# Shaping a nanobody against a NusA N-terminal domain-containing protein

The target was a NusA N-terminal domain-containing protein from Bacillota, and the sequence used may represent only one domain of it. The site was a largely helical surface, bordered by loop residues near the chain's C-terminal end.

Target sequence: MTKEFRVILDALHVLEHDKGISRDVIVEAIEAALVSAYKRNFNQAQNVRVELNLENGSIRVFARKDVVDQVFDSRLEISLDEAHKLNPVYKTGDVVELEVTPKDFGRIAAQTAKRPTVVAPNW

Starting nanobody (VHH), 122 residues: QVQLAESGGGLVQAGGSLRLSCAASGRDFDVIAMGWFRQAPGKERDFVAGILVARGTTYYADSVKGRFTITRDNYKNTLYLQMDSLKPEDTAVYYCKGFVIGVEDLEISEVWGQGTLVTVSS

Here is the predicted structure of the unmutated complex.
């Protein structure tokens, strides 16, 4: 388990312990903060999600792209021909996820995970 | 900056169905979780159902399990609550709640809609 992931686990524990918010909500909140950090640091209009895997300590970023016949914005769209190279079952209208995890994301994620604050009660 | 607008409330007979909608609008925010709460006259606001946006995990109060279904349309940024087998005790003002994160300041906060009235008659 990396030092960066340890920082993320510590931040999760603090939020969970101090506020009594469920682990699942806190994980979603940290993942959302990491999405914001990804967008800010890479200044991209990509539609991304971040996956924290608490069991193996991985942090992964996925770009979601719509499968289309003609690509107008490669940040949000992928051609049917390119999608078929990944998996032949894709059809126009499907959504493809492509891993785009930056090399330095672990460090950025650790720094970002310390910043979220809760100004409102939980569920 | 972020606004939630509920719709779909009304008067319905016991055993009937309604579908509530909650549209999220605004800029410089990401939605991390959404949910429905309700407040009957003279009572506190109670949790009804919630959904985590990224993972899609849903949660339900025991009193509505099997009767209510929460869903979300990511393209329209709209939350739904399908309410089936309605009972008079479901009568309440239903509120949409969002947990959001500011894109610039990373502040996690809640936002509430103004509510929509659901009346279930005997």
């Amino acid at each position: 388990m990396t030092k960066e992931f340890r920082v993320i686990l510590d931040a999760l524990h603090v939020l969970e312990h101090d506020k009594g918010i469920s682990r699942d909500v806190i994980v979603e909140a940290i993942e959302a903060a990491l999405v914001s950090a990804y967008k800010r640091n890479f200044n991209q209009a990509q539609n991304v999600r971040v996956e924290l895997n608490l069991e193996n300590g991985s942090i992964r970023v996925f770009a979601r792209k719509d499968v289309v016949d003609q690509v107008f914005d490669s940040r949000l769209e992928i051609s049917l021909d390119e999608a078929h190279k990944l998996n032949p079952v894709y059809k126009t209208g499907d959504v493809v996820e492509l891993e785009v995890t930056p090399k330095d994301f672990g460090r950025i994620a650790a720094q970002t995970a310390k910043r979220p604050t809760v100004v409102a009660p939980n569920w | 900056q972020v606004q939630l607008a509920e719709s779909g409330g009304g008067l319905v007979q016991a055993g009937g169905s309604l579908r509530l909608s909650c549209a999220a609008s605004g800029r410089d925010f990401d939605v991390i979780a959404m949910g429905w709460f309700r407040q009957a006259p003279g009572k506190e606001r109670d949790f009804v159902a919630g959904i985590l946006v990224a993972r899609g995990t849903t949660y339900y109060a025991d009193s509505v399990k099997g009767r209510f279904t929460i869903t979300r349309d990511n393209y329209k940024n709209t939350l739904y609550l399908q309410m089936d087998s309605l009972k008079p005790e479901d009568t309440a003002v239903y509120y949409c709640k969002g947990f959001v994160i500011g894109v610039e300041d990373l502040e996690i906060s809640e936002v509430w809609g103004q509510g929509t009235l659901v009346t279930v008659s005997s």

Numbering ran sequentially along each chain rather than by an antibody convention. The helical face stretched from target D24 to R40, and the neighbouring loop from R115 to W123. Nothing was tested at the bench: all structures and binding effects were computed. Each candidate carried one substitution and was compared with the reference, the best design up to that point.

## V103->I

The first candidate lengthened binder V103, in CDR3, to isoleucine. The starting design could not be placed reliably on the target, so the valine had no assignable contacts.

Computed binding went up sharply, and I103 was carried forward. It lay against target K39 and R40. Both end in a charge but have long hydrocarbon stems, which the extra carbon probably helped the binder reach.

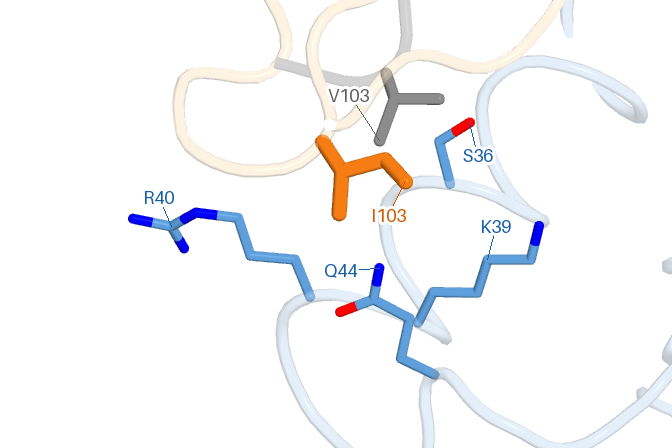
V103->I beside target S36, K39, R40 and Q44, with the old side chain in gray, the new one in orange and target residues in blue. These views use one predicted model apiece and draw its polar contacts as dashes; only those that persist from model to model count as bonds in the text.

## A54->S

Binder A54, in CDR2, rested against target E28, E31 and A32. Serine added a hydroxyl to it.

The result was a steep fall in computed binding. S54 kept E28 and hydrogen-bonded to E31, but left A32. Binder L52 lost target W123, binder T57 lost its backbone hydrogen bond to E28, and binder I108 traded target V119 for T117. The new bond apparently could not repay the disturbance of a close fit.

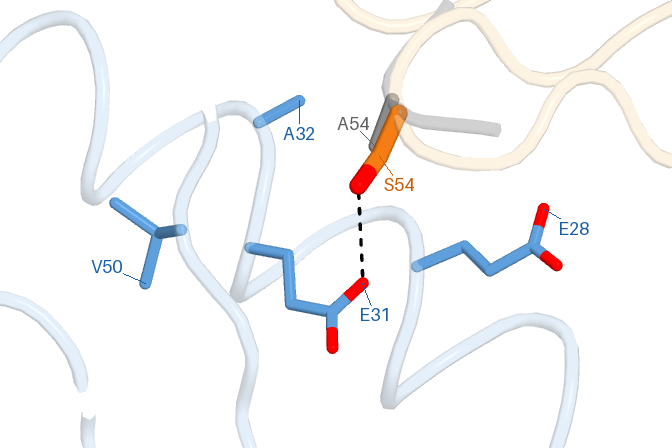
A54->S with target E28, E31, A32 and V50.

## I32->L

In CDR1, binder I32 covered target A29, A32 and A33. This candidate replaced it with its isomer, leucine.

Computed binding dropped a long way. L32 reached only target A32. Binder A54 lost E31, I103 lost K39 and T57 lost its backbone bond to E28, although I108 gained target T117. Alanines make a shallow surface, and isoleucine, branching nearer the backbone, probably matched it better.

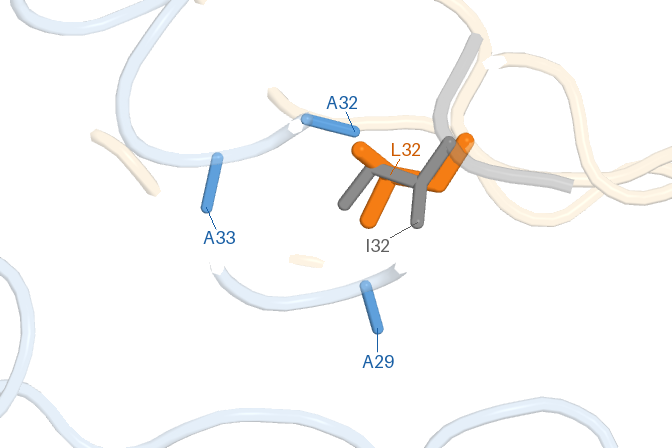
I32->L with target A29, A32 and A33.

## I103->Q

Glutamine was put in place of binder I103, which leaned on target K39 and R40.

Computed binding went down heavily, and no dependable pose remained from which to read contacts. A flexible, polar side chain was presumably a poor partner for the hydrocarbon stems of those residues.

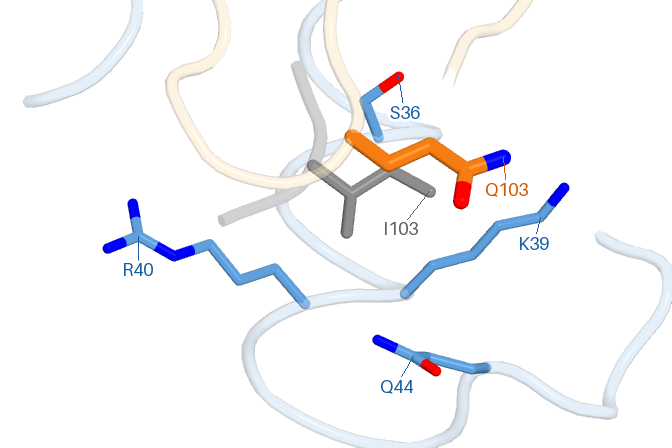
I103->Q with target S36, K39, R40 and Q44.

## A33->I

Binder A33, in CDR1, sat against target P121 and W123. Isoleucine offered a bulkier nonpolar group there.

This candidate suffered a large loss of computed binding and could not be positioned with confidence. The methyl group may already have filled the space beside those rigid rings.

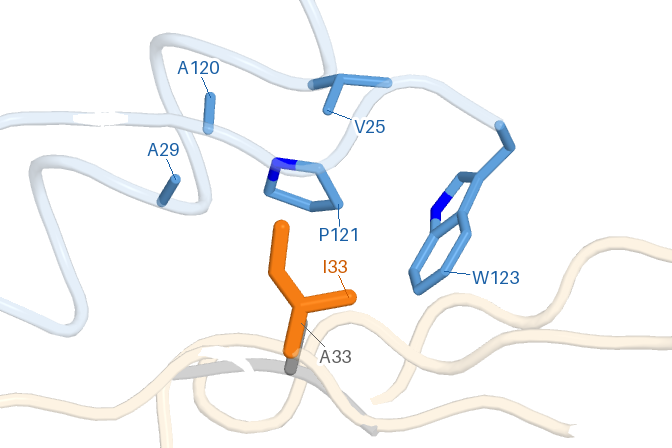
A33->I laid onto the earlier design's pose, with target V25, A29, A120, P121 and W123.

## G35->F

Binder G35, at the end of CDR1, only grazed target W123. The substitution gave it a phenyl ring.

Computed binding fell far below the reference, and the pose became uncertain. Aromatic rings often pair well, but this one may have occupied room that the tryptophan needed, or disturbed the nanobody's own fold.

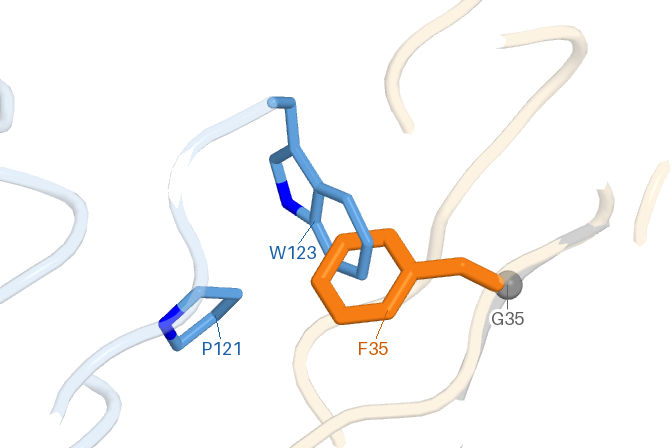
G35->F laid onto the earlier design's pose, with target P121 and W123.

## I103->D

Aspartate replaced binder I103, setting a negative charge where the isoleucine had touched target K39 and R40.

Down went computed binding, by a wide margin, with no trustworthy pose. Together with the glutamine result, this suggested that nonpolar contact mattered more here than opposite charge.

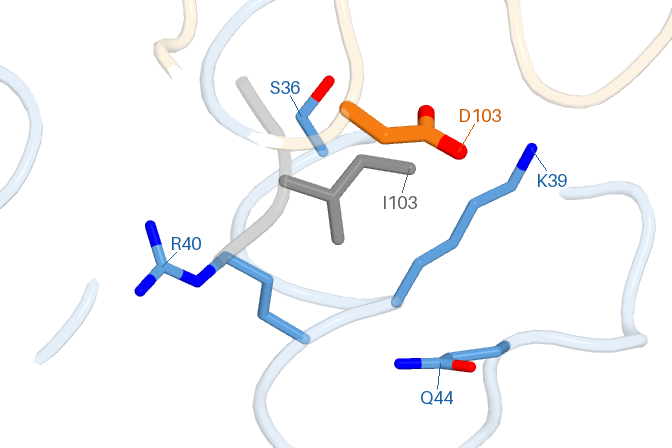
I103->D with target S36, K39, R40 and Q44.

## E104->H

Binder E104, in CDR3, made a backbone hydrogen bond with target R40. It was exchanged for histidine.

The exchange brought computed binding down severely and left the complex poorly defined. A backbone bond need not depend on the side chain, so the contacts alone did not explain this. Losing a negative charge near the arginine, or fitting a ring into the loop, may have been responsible.

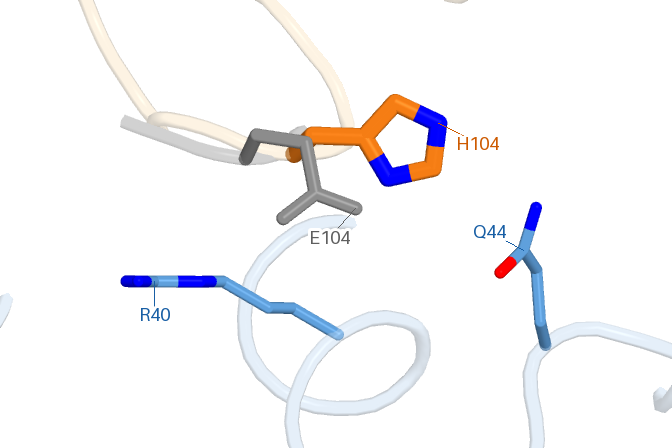
E104->H with target R40 and Q44.

## T57->S

Binder T57, in CDR2, held target E28 through both backbone and side-chain hydrogen bonds. Serine kept the hydroxyl and removed the methyl.

Computed binding rose, and S57 joined I103 in the reference. Both bonds to E28 persisted, while binder I108 lost contact with target V118. Nothing in these contacts accounted for the gain, though a less hindered hydroxyl might have met the carboxylate more easily.

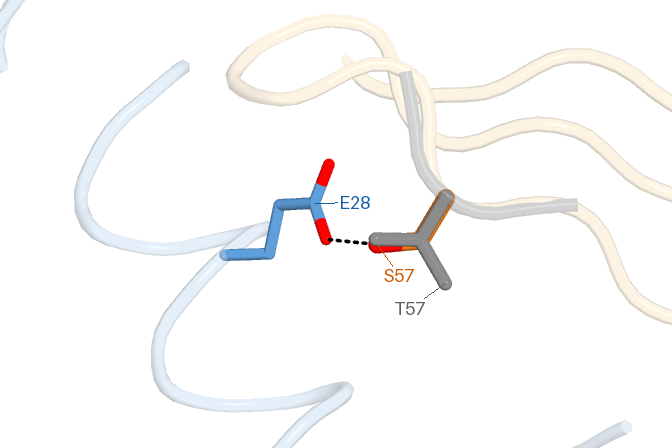
T57->S with target E28.

## I103->V

With S57 in place, binder I103 still lay on target K39 and R40. This candidate restored the original valine.

A large drop in computed binding followed. V103 merely brushed target R40 and Q44, binder D30 no longer rested against K39, and binder I108 lost target V119. Valine was nonpolar but seemingly too short, so the position appeared to need reach as well as hydrophobicity.

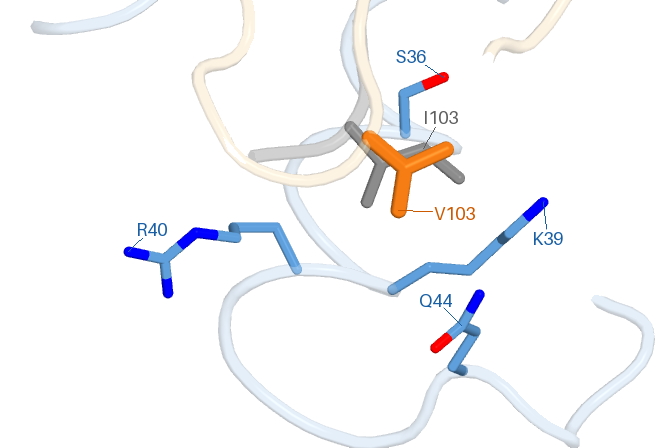
I103->V with target S36, K39, R40 and Q44.

## L52->M

Binder L52, in CDR2, touched target V25, E28 and P121. Methionine supplied a longer, unbranched side chain.

Computed binding went up, and the reference now carried M52 with S57 and I103. The methionine retained leucine's partners and added target A29 and W123. Binder D30 lost some close contact with target S36, and S57 gave up its backbone bond to E28. The flexible chain probably filled the space between the target's helix and loop well enough to outweigh those losses.

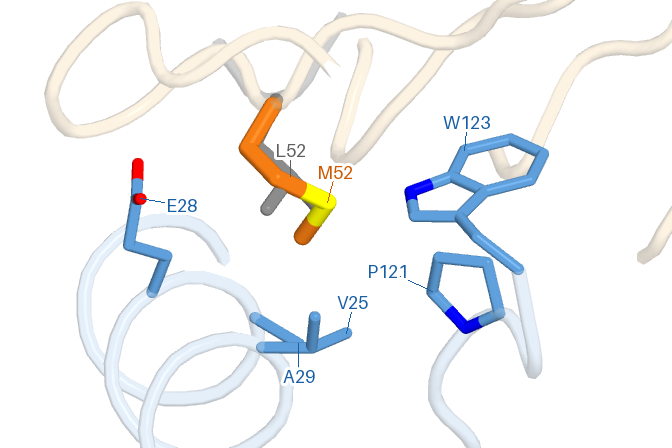
L52->M with target V25, E28, A29, P121 and W123.

## D30->H

Binder D30, in CDR1, hydrogen-bonded to target S36 and lay against K39, with which it formed a salt bridge. Histidine took its place.

Computed binding declined sharply, and no reliable placement was found. Histidine can hydrogen-bond but is mostly neutral, so the loss of the charge pair was a likely cause, perhaps compounded by the ring's bulk.

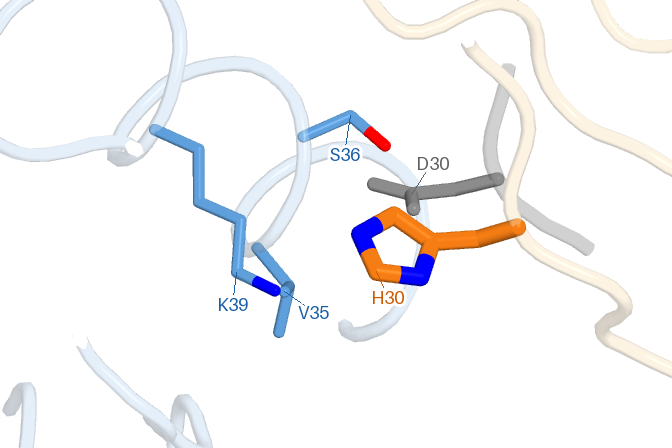
D30->H with target V35, S36 and K39.

## E104->D

Binder E104, with its backbone bond to target R40, was shortened to aspartate.

Computed binding held about level, and the reference kept E104. D104 made the same backbone bond. Since either acid served and histidine did not, charge may have mattered more than length at this position.

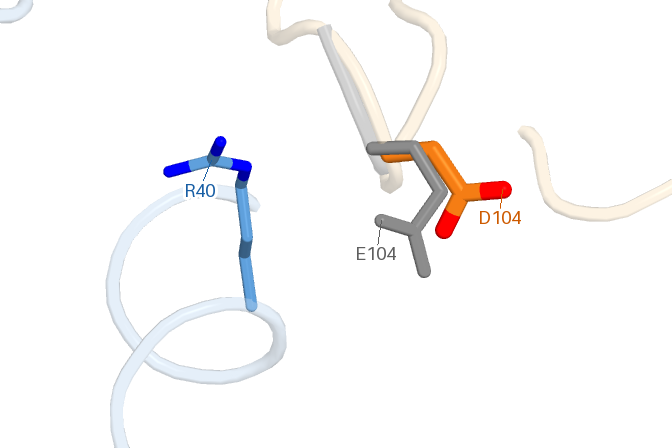
E104->D with target R40.

## S57->P

Binder S57 donated a hydrogen bond to target E28. This candidate substituted proline, whose ring constrains the backbone.

Computed binding went down. P57 touched E28 without hydrogen-bonding to it, binder I32 lost target A33, and binder I108 lost its backbone bond to target T117. Serine and threonine both offered the glutamate a donor, and proline's lack of one, or its stiffness, probably explained the decline.

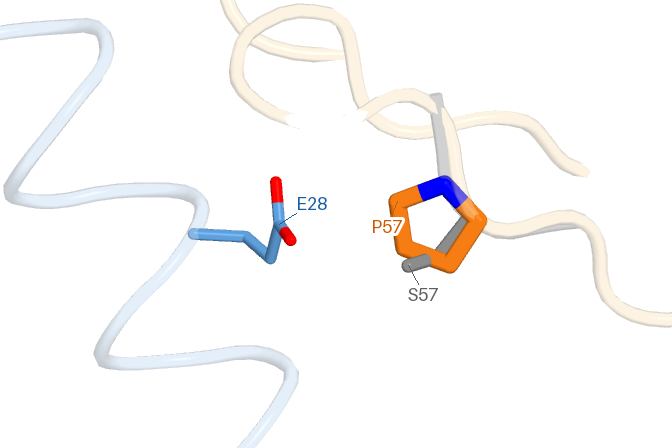
S57->P with target E28.

## R55->S

Binder R55, in CDR2, lay along target E28, made a backbone hydrogen bond with it and formed a salt bridge with E31. It was cut back to serine.

The cost in computed binding was large. S55 hydrogen-bonded to E28, but the salt bridge was gone. Binder A54 lost E28, I32 lost target A33, and D30 no longer rested against K39. Arginine's length and positive charge seemed to anchor the binder on this acidic stretch of helix.

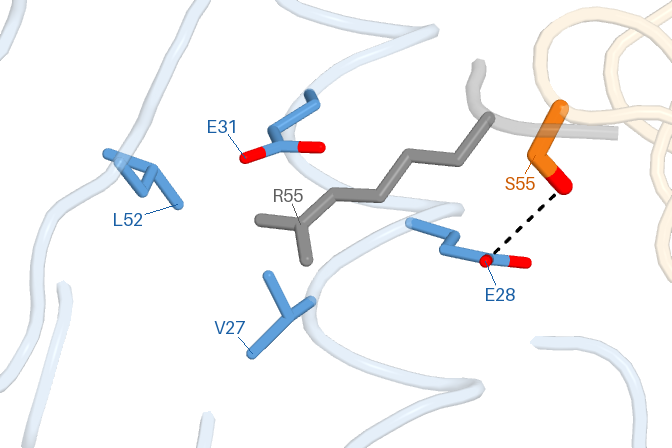
R55->S with target V27, E28, E31 and L52.

## D30->Y

Tyrosine was tried in place of binder D30, the partner of target S36 and K39.

Computed binding sank well below the reference, and the binder had no convincing pose. Like histidine, tyrosine replaced a compact carboxylate with a ring, so lost charge and added size were both plausible causes.

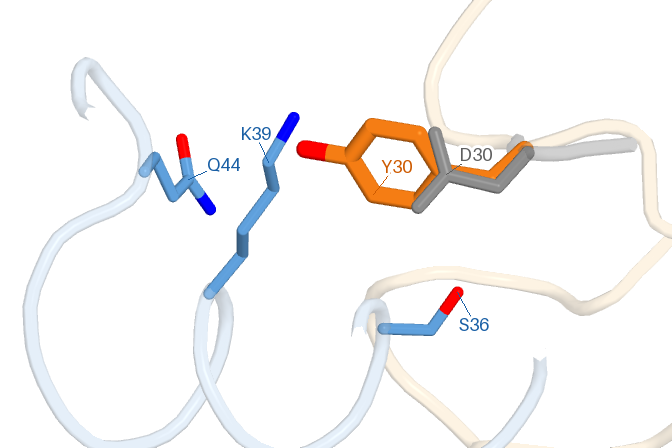
D30->Y with target S36, K39 and Q44.

## The resulting design

The best design overall combined V103->I, T57->S and L52->M. Its computed binding was far above that of the start, and its interface was predicted with confidence.

Final sequence: QVQLAESGGGLVQAGGSLRLSCAASGRDFDVIAMGWFRQAPGKERDFVAGIMVARGSTYYADSVKGRFTITRDNYKNTLYLQMDSLKPEDTAVYYCKGFVIGIEDLEISEVWGQGTLVTVSS

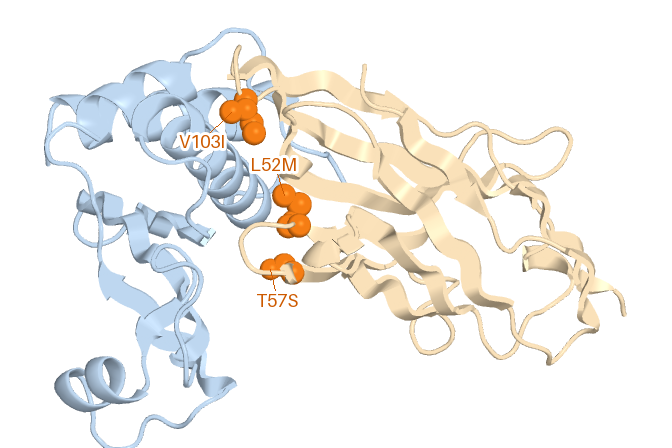
The whole final complex, with the target in pale blue, the binder in pale orange and side chains that differ from the start as orange spheres.

## What the predictions favored for this target

Along the helix, the predictions favored charges that complemented the target's own. Binder R55 paired with target E31, a hydroxyl at binder 57 bonded to E28, and binder D30 engaged S36 and K39. Either acid was accepted at binder 104, near target R40.

Between these polar contacts, they favored closely fitted nonpolar side chains: I32 over the target's alanines, small A54 against the helix, M52 spanning helix and loop, and I103 on the stems of target K39 and R40.

Other modelled contacts were never tested by substitution. Binder F37, F47 and Y59 surrounded target W123, F99 covered V119 to P121, and I101 and L106 lay on the helix. Binder D105 and I108 made backbone bonds with target R115 and T117, respectively.

The predictions argued against bulk at binder 33 and 35, rings in place of the acids at 30 and 104, serine at 54 or 55, proline at 57, leucine at 32, and a shorter or polar residue at 103.